The target was a GatB/YqeY domain-containing protein from the Terrabacteria group, possibly a single domain of it: MEKAEQEIKILNEFLPQQLSAEELRVLVQEAVQESGASSMAEIGKVMGALMPKIRGRADGKQANQIVRELLGAE

The starting binder was a nanobody of 118 residues: QVQLQESGGGLVQAGGSLRLSCAASGYTISDRDMGWYRQAPGKEREFVAAIARGLPPDYADSVKGRFTISRDNAKNTVYLQMNSLKPEDTAVYYCAAIFLDDPLEMYWGQGTQVTVSS

The two are predicted to dock like this:
């Protein structure tokens, strides 16, 4: 119990700094722009450009929401 | 637990054809977004083709008209038919599962080498 909480806290200190919502939106916009994608049919291009940019620094829910917003998903 | 295994790579002469396969386990590919990417030595991994749920496949400009992505849901397998191969197509080809639901993720296979000799 206390040991597990301490180990989690130590591990979190070594994780990459997480992107803010604004930083994440910028990176998603860049990936969409670089790929030239305009719809969800082109998500493969976007993901190929996006994943290296975020490198485990992003909330996946938030990233998903932004991607769908920019590509016009319903 | 998602596992993707590519196969079908090899050495082929320019102008030739290869068909890559990607068998999935721990994951059902029907109604999912799947893709192929490639990485040449010293370069970043790049998009080749994807098949998105419900709609026309998408291709990198460099492979349009030469490559065709398809899926066989009964075999839980995605294919990449590669025609009119060029030396610049030489790379390790990776299959990917694209998760857009929650969370946003990509799962990768181990890759299969394609070498196109001139």
């Amino acid at each position: 119990m206390e040991k597990a909480e301490q180990e989690i806290k130590i591990l979190n200190e070594f994780l990459p700094q997480q992107l803010s919502a604004e930083e994440l939106r910028v990176l998603v916009q860049e990936a969409v722009q670089e790929s030239g994608a305009s719809s969800m049919a082109e998500i493969g291009k976007v993901m190929g450009a996006l994943m290296p940019k975020i490198r485990g620094r992003a909330d996946g829910k938030q990233a998903n929401q932004i991607v769908r917003e920019l590509l016009g998903a319903e | 637990q998602v596992q993707l295994q590519e196969s079908g790579g090899g050495l082929v002469q320019a102008g030739g054809s290869l068909r890559l396969s990607c068998a999935a386990s721990g994951y059902t590919i029907s109604d999912r977004d799947m893709g192929w990417y490639r990485q040449a030595p010293g370069k970043e991994r790049e998009f080749v083709a994807a098949i998105a749920r419900g709609l026309p496949p998408d291709y990198a400009d460099s492979v349009k008209g030469r490559f065709t992505i398809s899926r066989d849901n009964a075999k839980n397998t995605v294919y990449l038919q590669m025609n009119s191969l060029k030396p610049e197509d030489t790379a390790v080809y990776y299959c990917a599962a694209i998760f857009l639901d929650d969370p946003l993720e990509m799962y990768w296979g181990q890759g299969t080498q394609v070498t196109v000799s001139s």

Let me show you the site, numbering each chain sequentially rather than by an antibody scheme. The target offered a helical face with greasy I43, M47 and M51, bordered by basic K45, K61 and R68. The binder's CDR3 lay across it, with L100, L104 and M106 against the hydrophobic residues, while framework Y37 and F47 met target G44, and CDR2's D58 formed a salt bridge with target K45. Every structure and outcome here was a computed prediction, untested by experiment.

We began with P56F/D58I/L100Q, and its predicted effect on binding was strongly negative. Binder D58 had paired with target K45, P56 had grazed target A41, and L100 had rested on target I43. The variant could not be placed with confidence, so I cannot say which substitution was responsible.

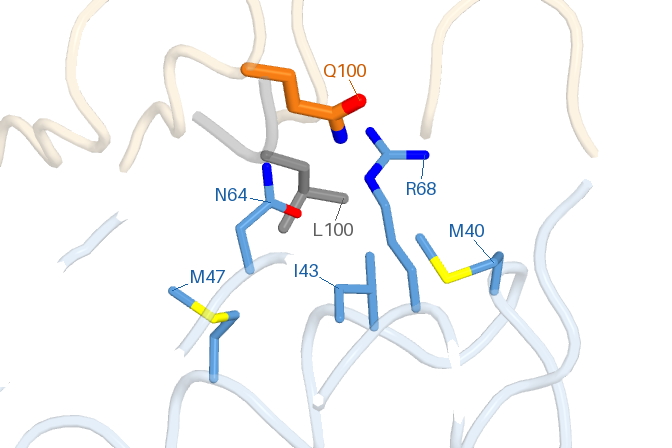
L100Q, laid onto the earlier pose near target M40, I43, M47, N64 and R68, with the old side chain gray, the new one orange and target residues blue. Dashes in these pictures mark polar contacts in a single prediction; the description keeps to bonds found in a majority of the models.

With Y59H/D101P, modelled binding was preserved. Binder 59 lost its faint touch on target K45, and proline, which has no amide hydrogen, did not keep the backbone hydrogen bond from 101 to target N64. The pose shifted, and binder D33 gained contact with target I43, perhaps compensating. The starting design remained the running best.

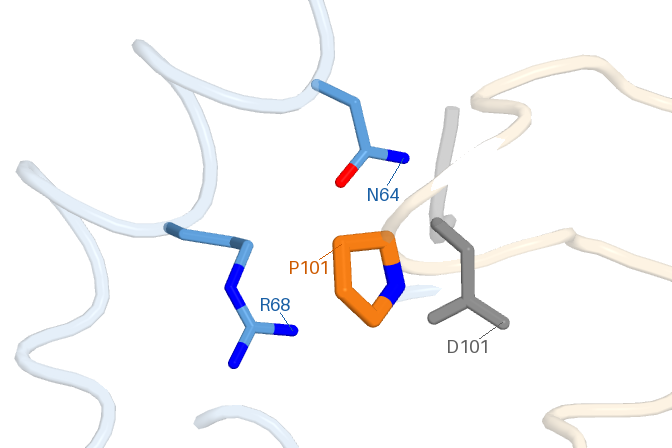
D101P beside target N64 and R68.

Round three, L55G/L100T, was predicted to enhance affinity and became the running best. Binder 55, in CDR2, had no steady contact before or after. Threonine at 100 kept the leucine's contact with target I43 and its backbone hydrogen bonds to N64 and R68, and added packing against M40. Binder D33 and I98 also settled onto target I43, and A52 onto target A41. A compact side chain may have seated the loop better, though glycine's flexibility could also have contributed.

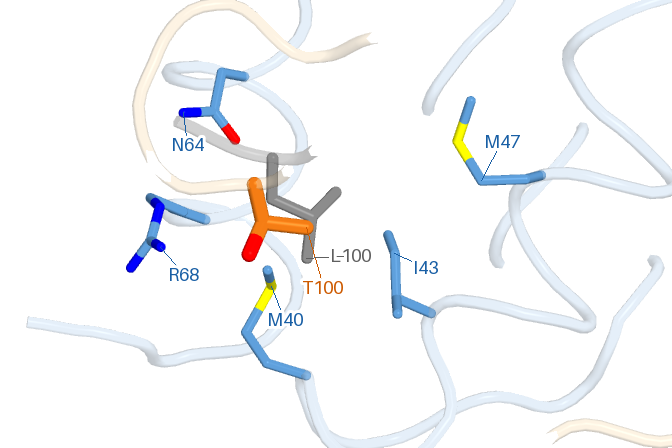
L100T among target M40, I43, M47, N64 and R68.

Next came L104M, a large predicted regression from the running best. The binder's leucine had sat against target M47, A63 and N64. Methionine kept the backbone hydrogen bond to target G60 and reached I43 and V67, but left A63. Notice that reaching farther did not help; I infer that this hollow suited leucine's branched shape better than a flexible chain.

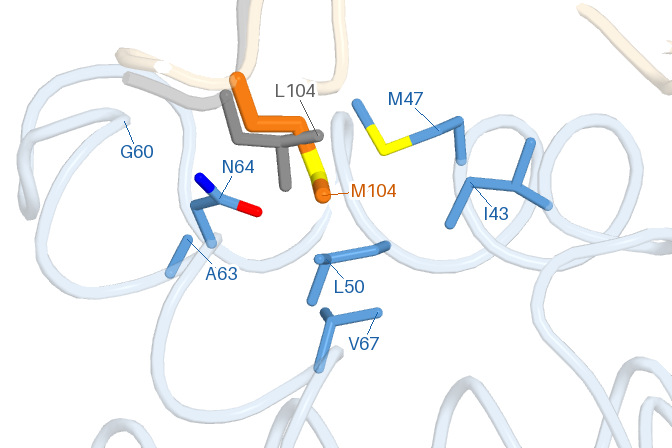
L104M among target I43, M47, L50, G60, A63, N64 and V67.

The computed effect of D58Y was neutral. The binder's aspartate had paired with target K45 while sitting close to the like charge of E42. Tyrosine gave up both the attraction and the repulsion, lay along target A41, E42, G44 and K45, and hydrogen-bonded to the G44 backbone. The trade apparently came out even, and D58 stayed.

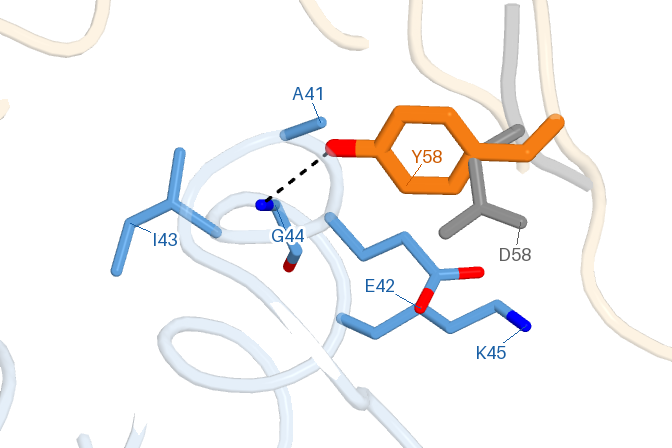
D58Y beside target A41 through K45.

D101N likewise preserved predicted binding and was not kept. The binder's aspartate had only brushed target N64, and asparagine brushed N64 and R68, suggesting that the charge at this CDR3 position did little.

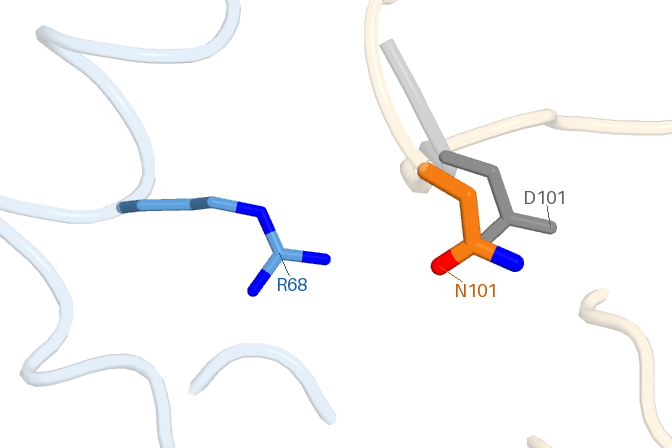
D101N near target R68.

In round seven, P103E was modelled as affinity-enhancing and was carried forward. The binder's proline had lain against target G60; glutamate kept that contact and extended to K61. Binder D102 gained a backbone hydrogen bond to target N64, although T100 came off target I43. An acid beside a lysine is plausibly favorable, even without a salt bridge from 103, and removing proline may have relaxed the loop.

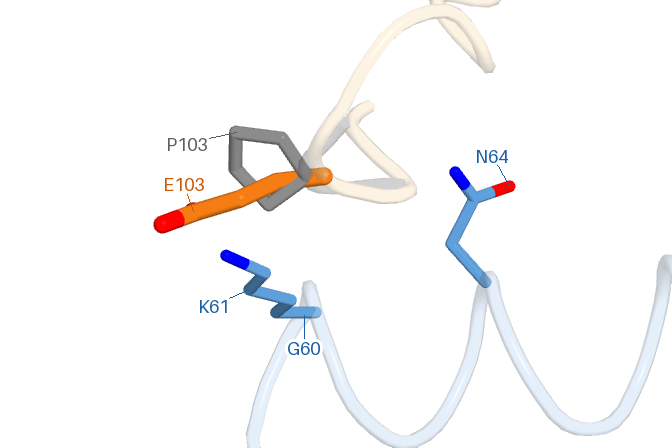
P103E beside target G60, K61 and N64.

T100S/D101S fell far below the running best in the predictions. Serine at binder 100, lacking threonine's methyl group, lost the packing on target M40 and the backbone hydrogen bond to R68. Binder 101 remained peripheral, while D102 lost its bond to target N64. Since 101 had tolerated other substitutions, I suspect T100S, but it was not tested alone.

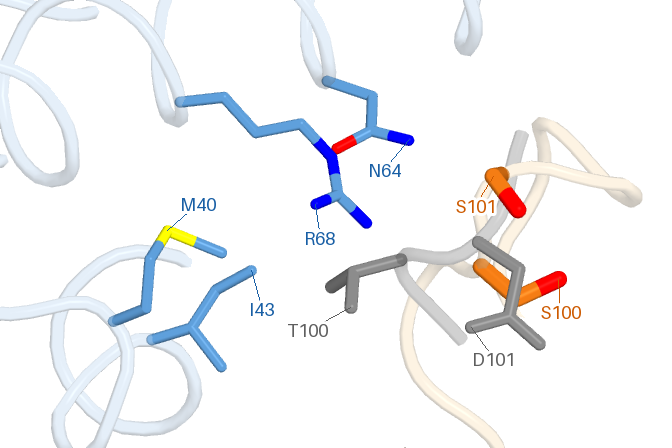
T100S/D101S near target M40, I43, N64 and R68.

T28S had a neutral predicted effect and was set aside. Neither threonine nor serine made steady contact with the target from this position in the binder's CDR1.

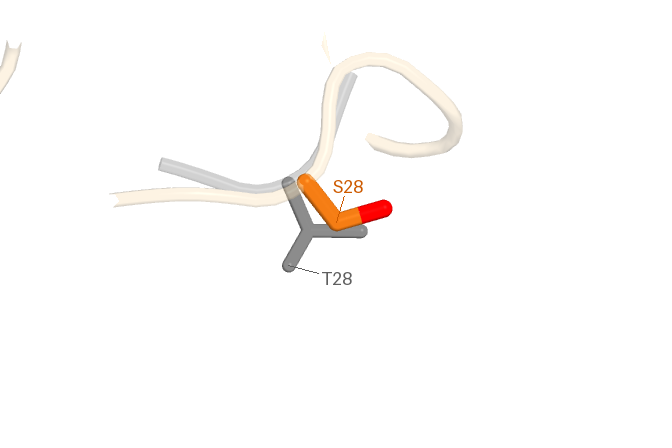
T28S, with no target residue close enough to draw.

With D33V, modelled binding diminished. You might expect valine at this CDR1 position to suit target I43 better than aspartate did, but both packed against it, and the contacts did not explain the loss.

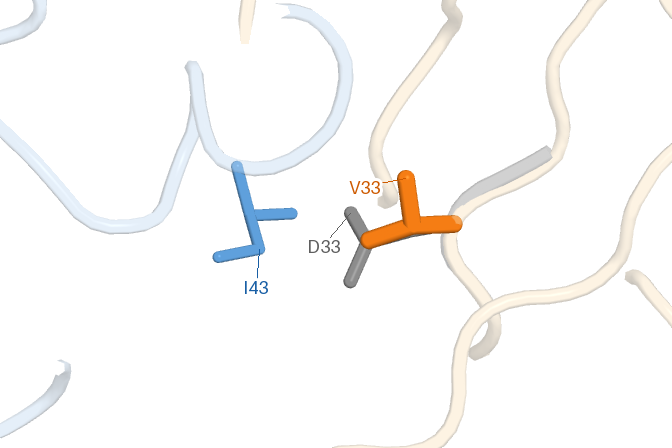
D33V beside target I43.

Round eleven, D58S, came out as affinity-preserving in the predictions. The binder's serine still touched target K45, with neither the salt bridge nor the repulsion from E42, while binder K64 came near the like charge of target K45. The salt bridge looked dispensable here, but with nothing gained, D58 stayed.

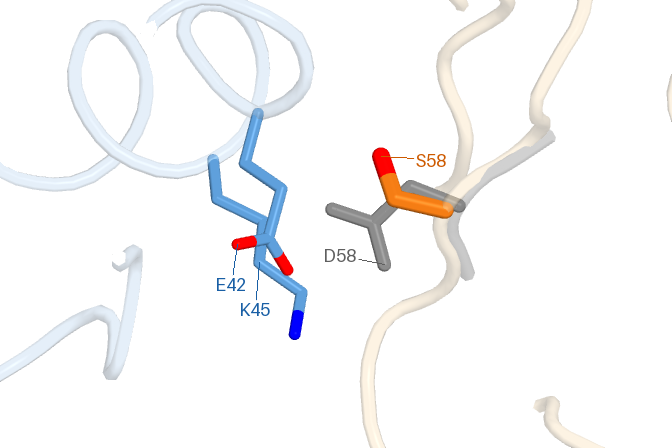
D58S near target E42 and K45.

D58N/T100I brought no predicted change from the running best and was not adopted. Asparagine at binder 58 exchanged the salt bridge for a hydrogen bond to the target's A41 backbone and packing on E42 and K45. Isoleucine at binder 100 lost target M40 but held the backbone bonds to N64 and R68. Those bonds may have mattered more than the M40 contact.

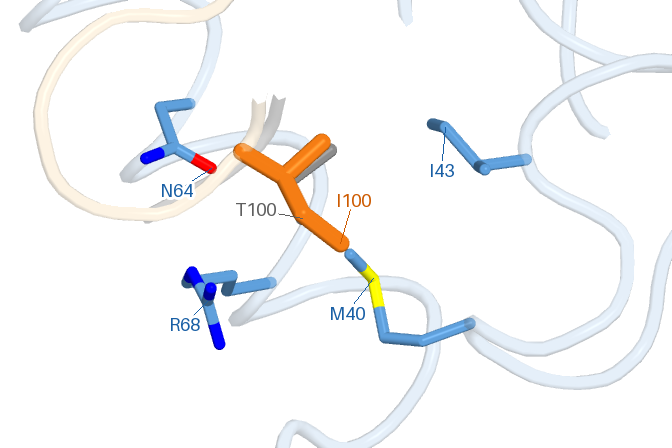
T100I among target M40, I43, N64 and R68.

The modelled effect of D58L/T100V/L104S was strongly negative. Leucine at binder 58 touched target S35 and K45 without a salt bridge, and valine at 100 moved from target M40 to M47. Serine at 104 gave up leucine's packing and its backbone bond to target G60, only hydrogen-bonding to N64. The pose shifted, pulling binder Y37 and F47 off target G44. Emptying the hollow at 104 was my leading suspect, though these substitutions came together.

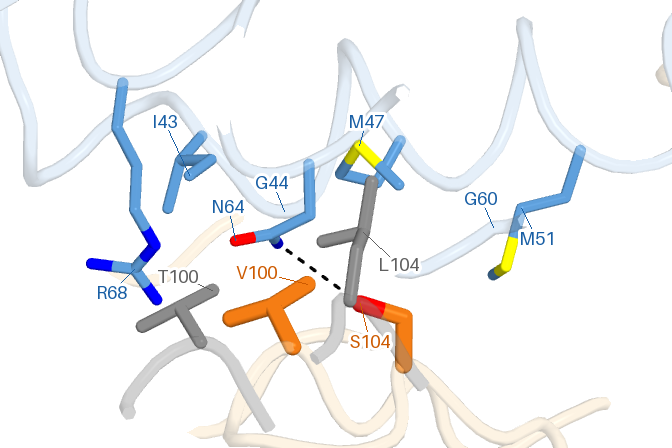
L104S and T100V among target I43, G44, M47, M51, G60, N64 and R68.

With D33E/D58E/E103T, predicted binding diminished. Binder 33 still met target I43. The longer acid at binder 58 lost the salt bridge to target K45 yet stayed near E42, keeping the repulsion without the reward. Threonine at 103 held target G60 but lost K61. Any of these could have contributed.

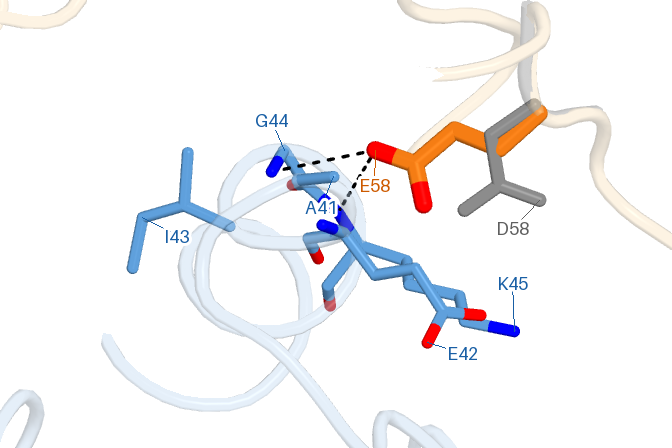
D58E beside target A41 through K45.

Round fifteen, T28S/A52T/P56K, was computed to enhance affinity and became the running best. Binder 28 remained out of contact, and that substitution had been neutral alone, which pointed toward CDR2. There, threonine at 52 packed against target A41 as alanine had, and lysine at 56 newly grazed A41. Binder D102 gained packing on target K61, while D33 loosened from target I43. These modest changes did not clearly account for the gain.

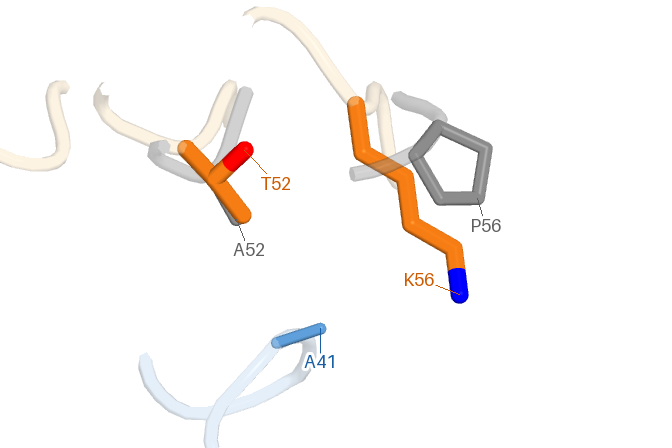
A52T and P56K beside target A41.

D33T/K56S/D58S was a large predicted step back from the running best. Threonine at binder 33 packed on target I43, serine at 56 lost touch with A41, and serine at 58 traded the K45 salt bridge for contact with E42. In CDR3, binder T100 left target M40, and D102 lost its packing on K61 and its bond to N64. D58S had been harmless in an earlier background, so the other substitutions, or the combination, seemed likelier causes.

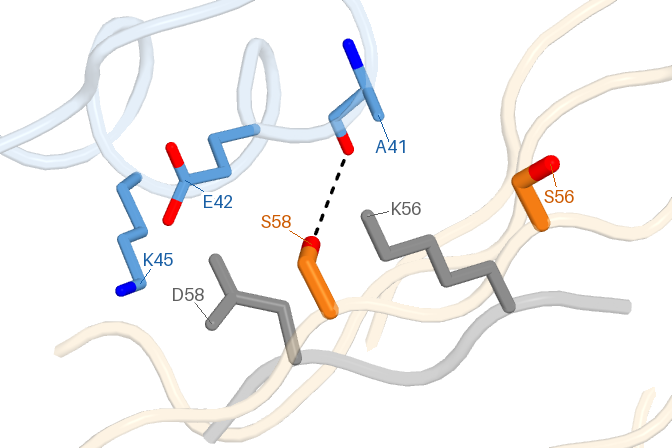
D58S and K56S near target A41, E42 and K45.

The predicted effect of Y59Q/D102V was strongly negative. Binder 59 only skimmed target K45 with either side chain. D102, however, had formed a salt bridge with target K61 and a backbone hydrogen bond to N64, and valine made no steady contact. Binder T100, E103 and L104 lost contacts too. My reading was that the aspartate had anchored the loop, though Y59Q was never separated from it.

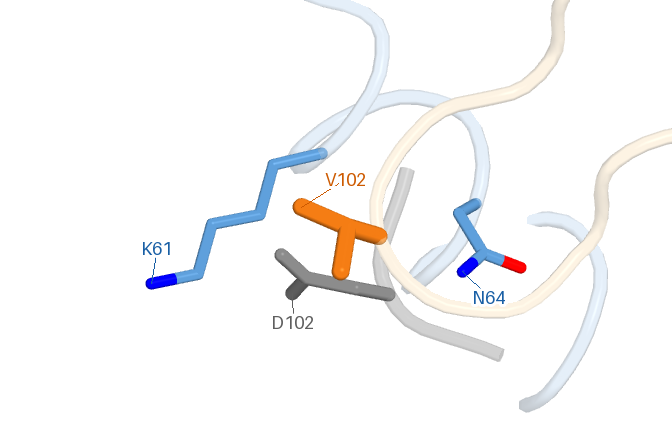
D102V near target K61 and N64.

With E103D, modelled binding diminished. The charge was unchanged, but the binder's shorter side chain no longer held target G60 or K61. The pose shifted: binder T100 lost target M40, N64 and R68, while binder F99 moved onto I43, M47 and N64. Reach apparently mattered here, and charge alone was not enough.

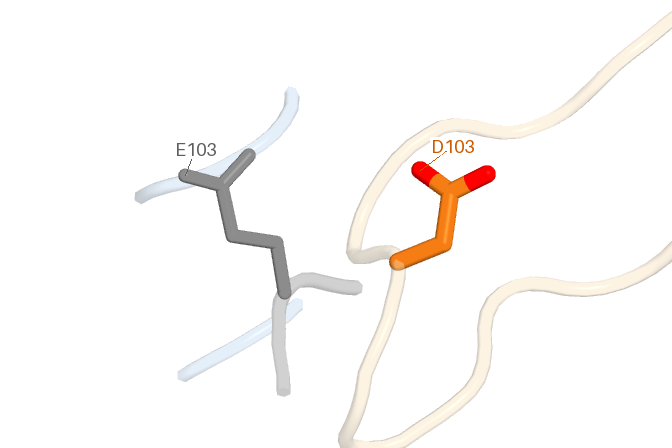
E103D, with the old binder laid onto the new pose and no target residue close enough to draw.

So the best design overall came from round fifteen and carried T28S/A52T/L55G/P56K/L100T/P103E. It was predicted to bind far better than the start, with moderate confidence in its interface.

Here is its sequence: QVQLQESGGGLVQAGGSLRLSCAASGYSISDRDMGWYRQAPGKEREFVAAITRGGKPDYADSVKGRFTISRDNAKNTVYLQMNSLKPEDTAVYYCAAIFTDDELEMYWGQGTQVTVSS

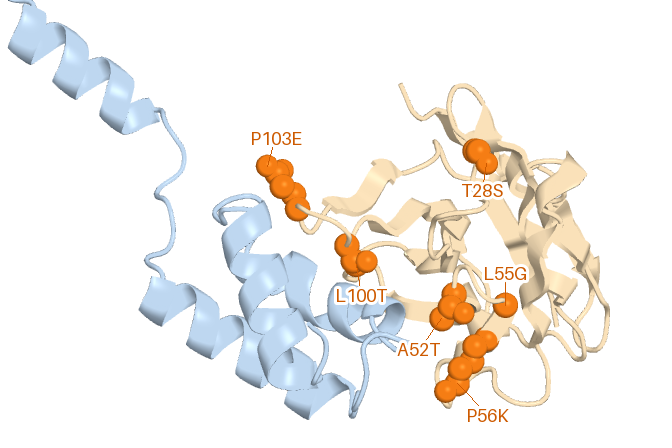
The final complex, with the target pale blue, the binder pale orange and side chains that differ from the start as orange spheres.

What, then, did this target want? The predictions favored a CDR3 combining a fitted hydrophobic center with an acidic edge. That meant leucine at binder 104 against target M47, A63 and N64, aspartate at 102 paired with target K61, and glutamate at 103 reaching the same lysine. At binder 100 they favored threonine, with the backbone bonded to target N64 and R68; isoleucine was tolerated alongside D58N.

Binder Y37, F47, I98, M106 and W108 covered the target's helical face from I43 to M51, and binder E44 paired with target R55, but none of these was varied. Binder T52 and K56, near target A41, were favored as part of a combination, as was G55. Binder 58 accepted tyrosine or serine without predicted gain, and 28 and 101 also looked permissive.

The predictions argued against methionine at binder 104, aspartate at 103 and valine at 33. Less directly, because they came with other substitutions, they argued against serine at 100 or 104 and against removing the acid at 102.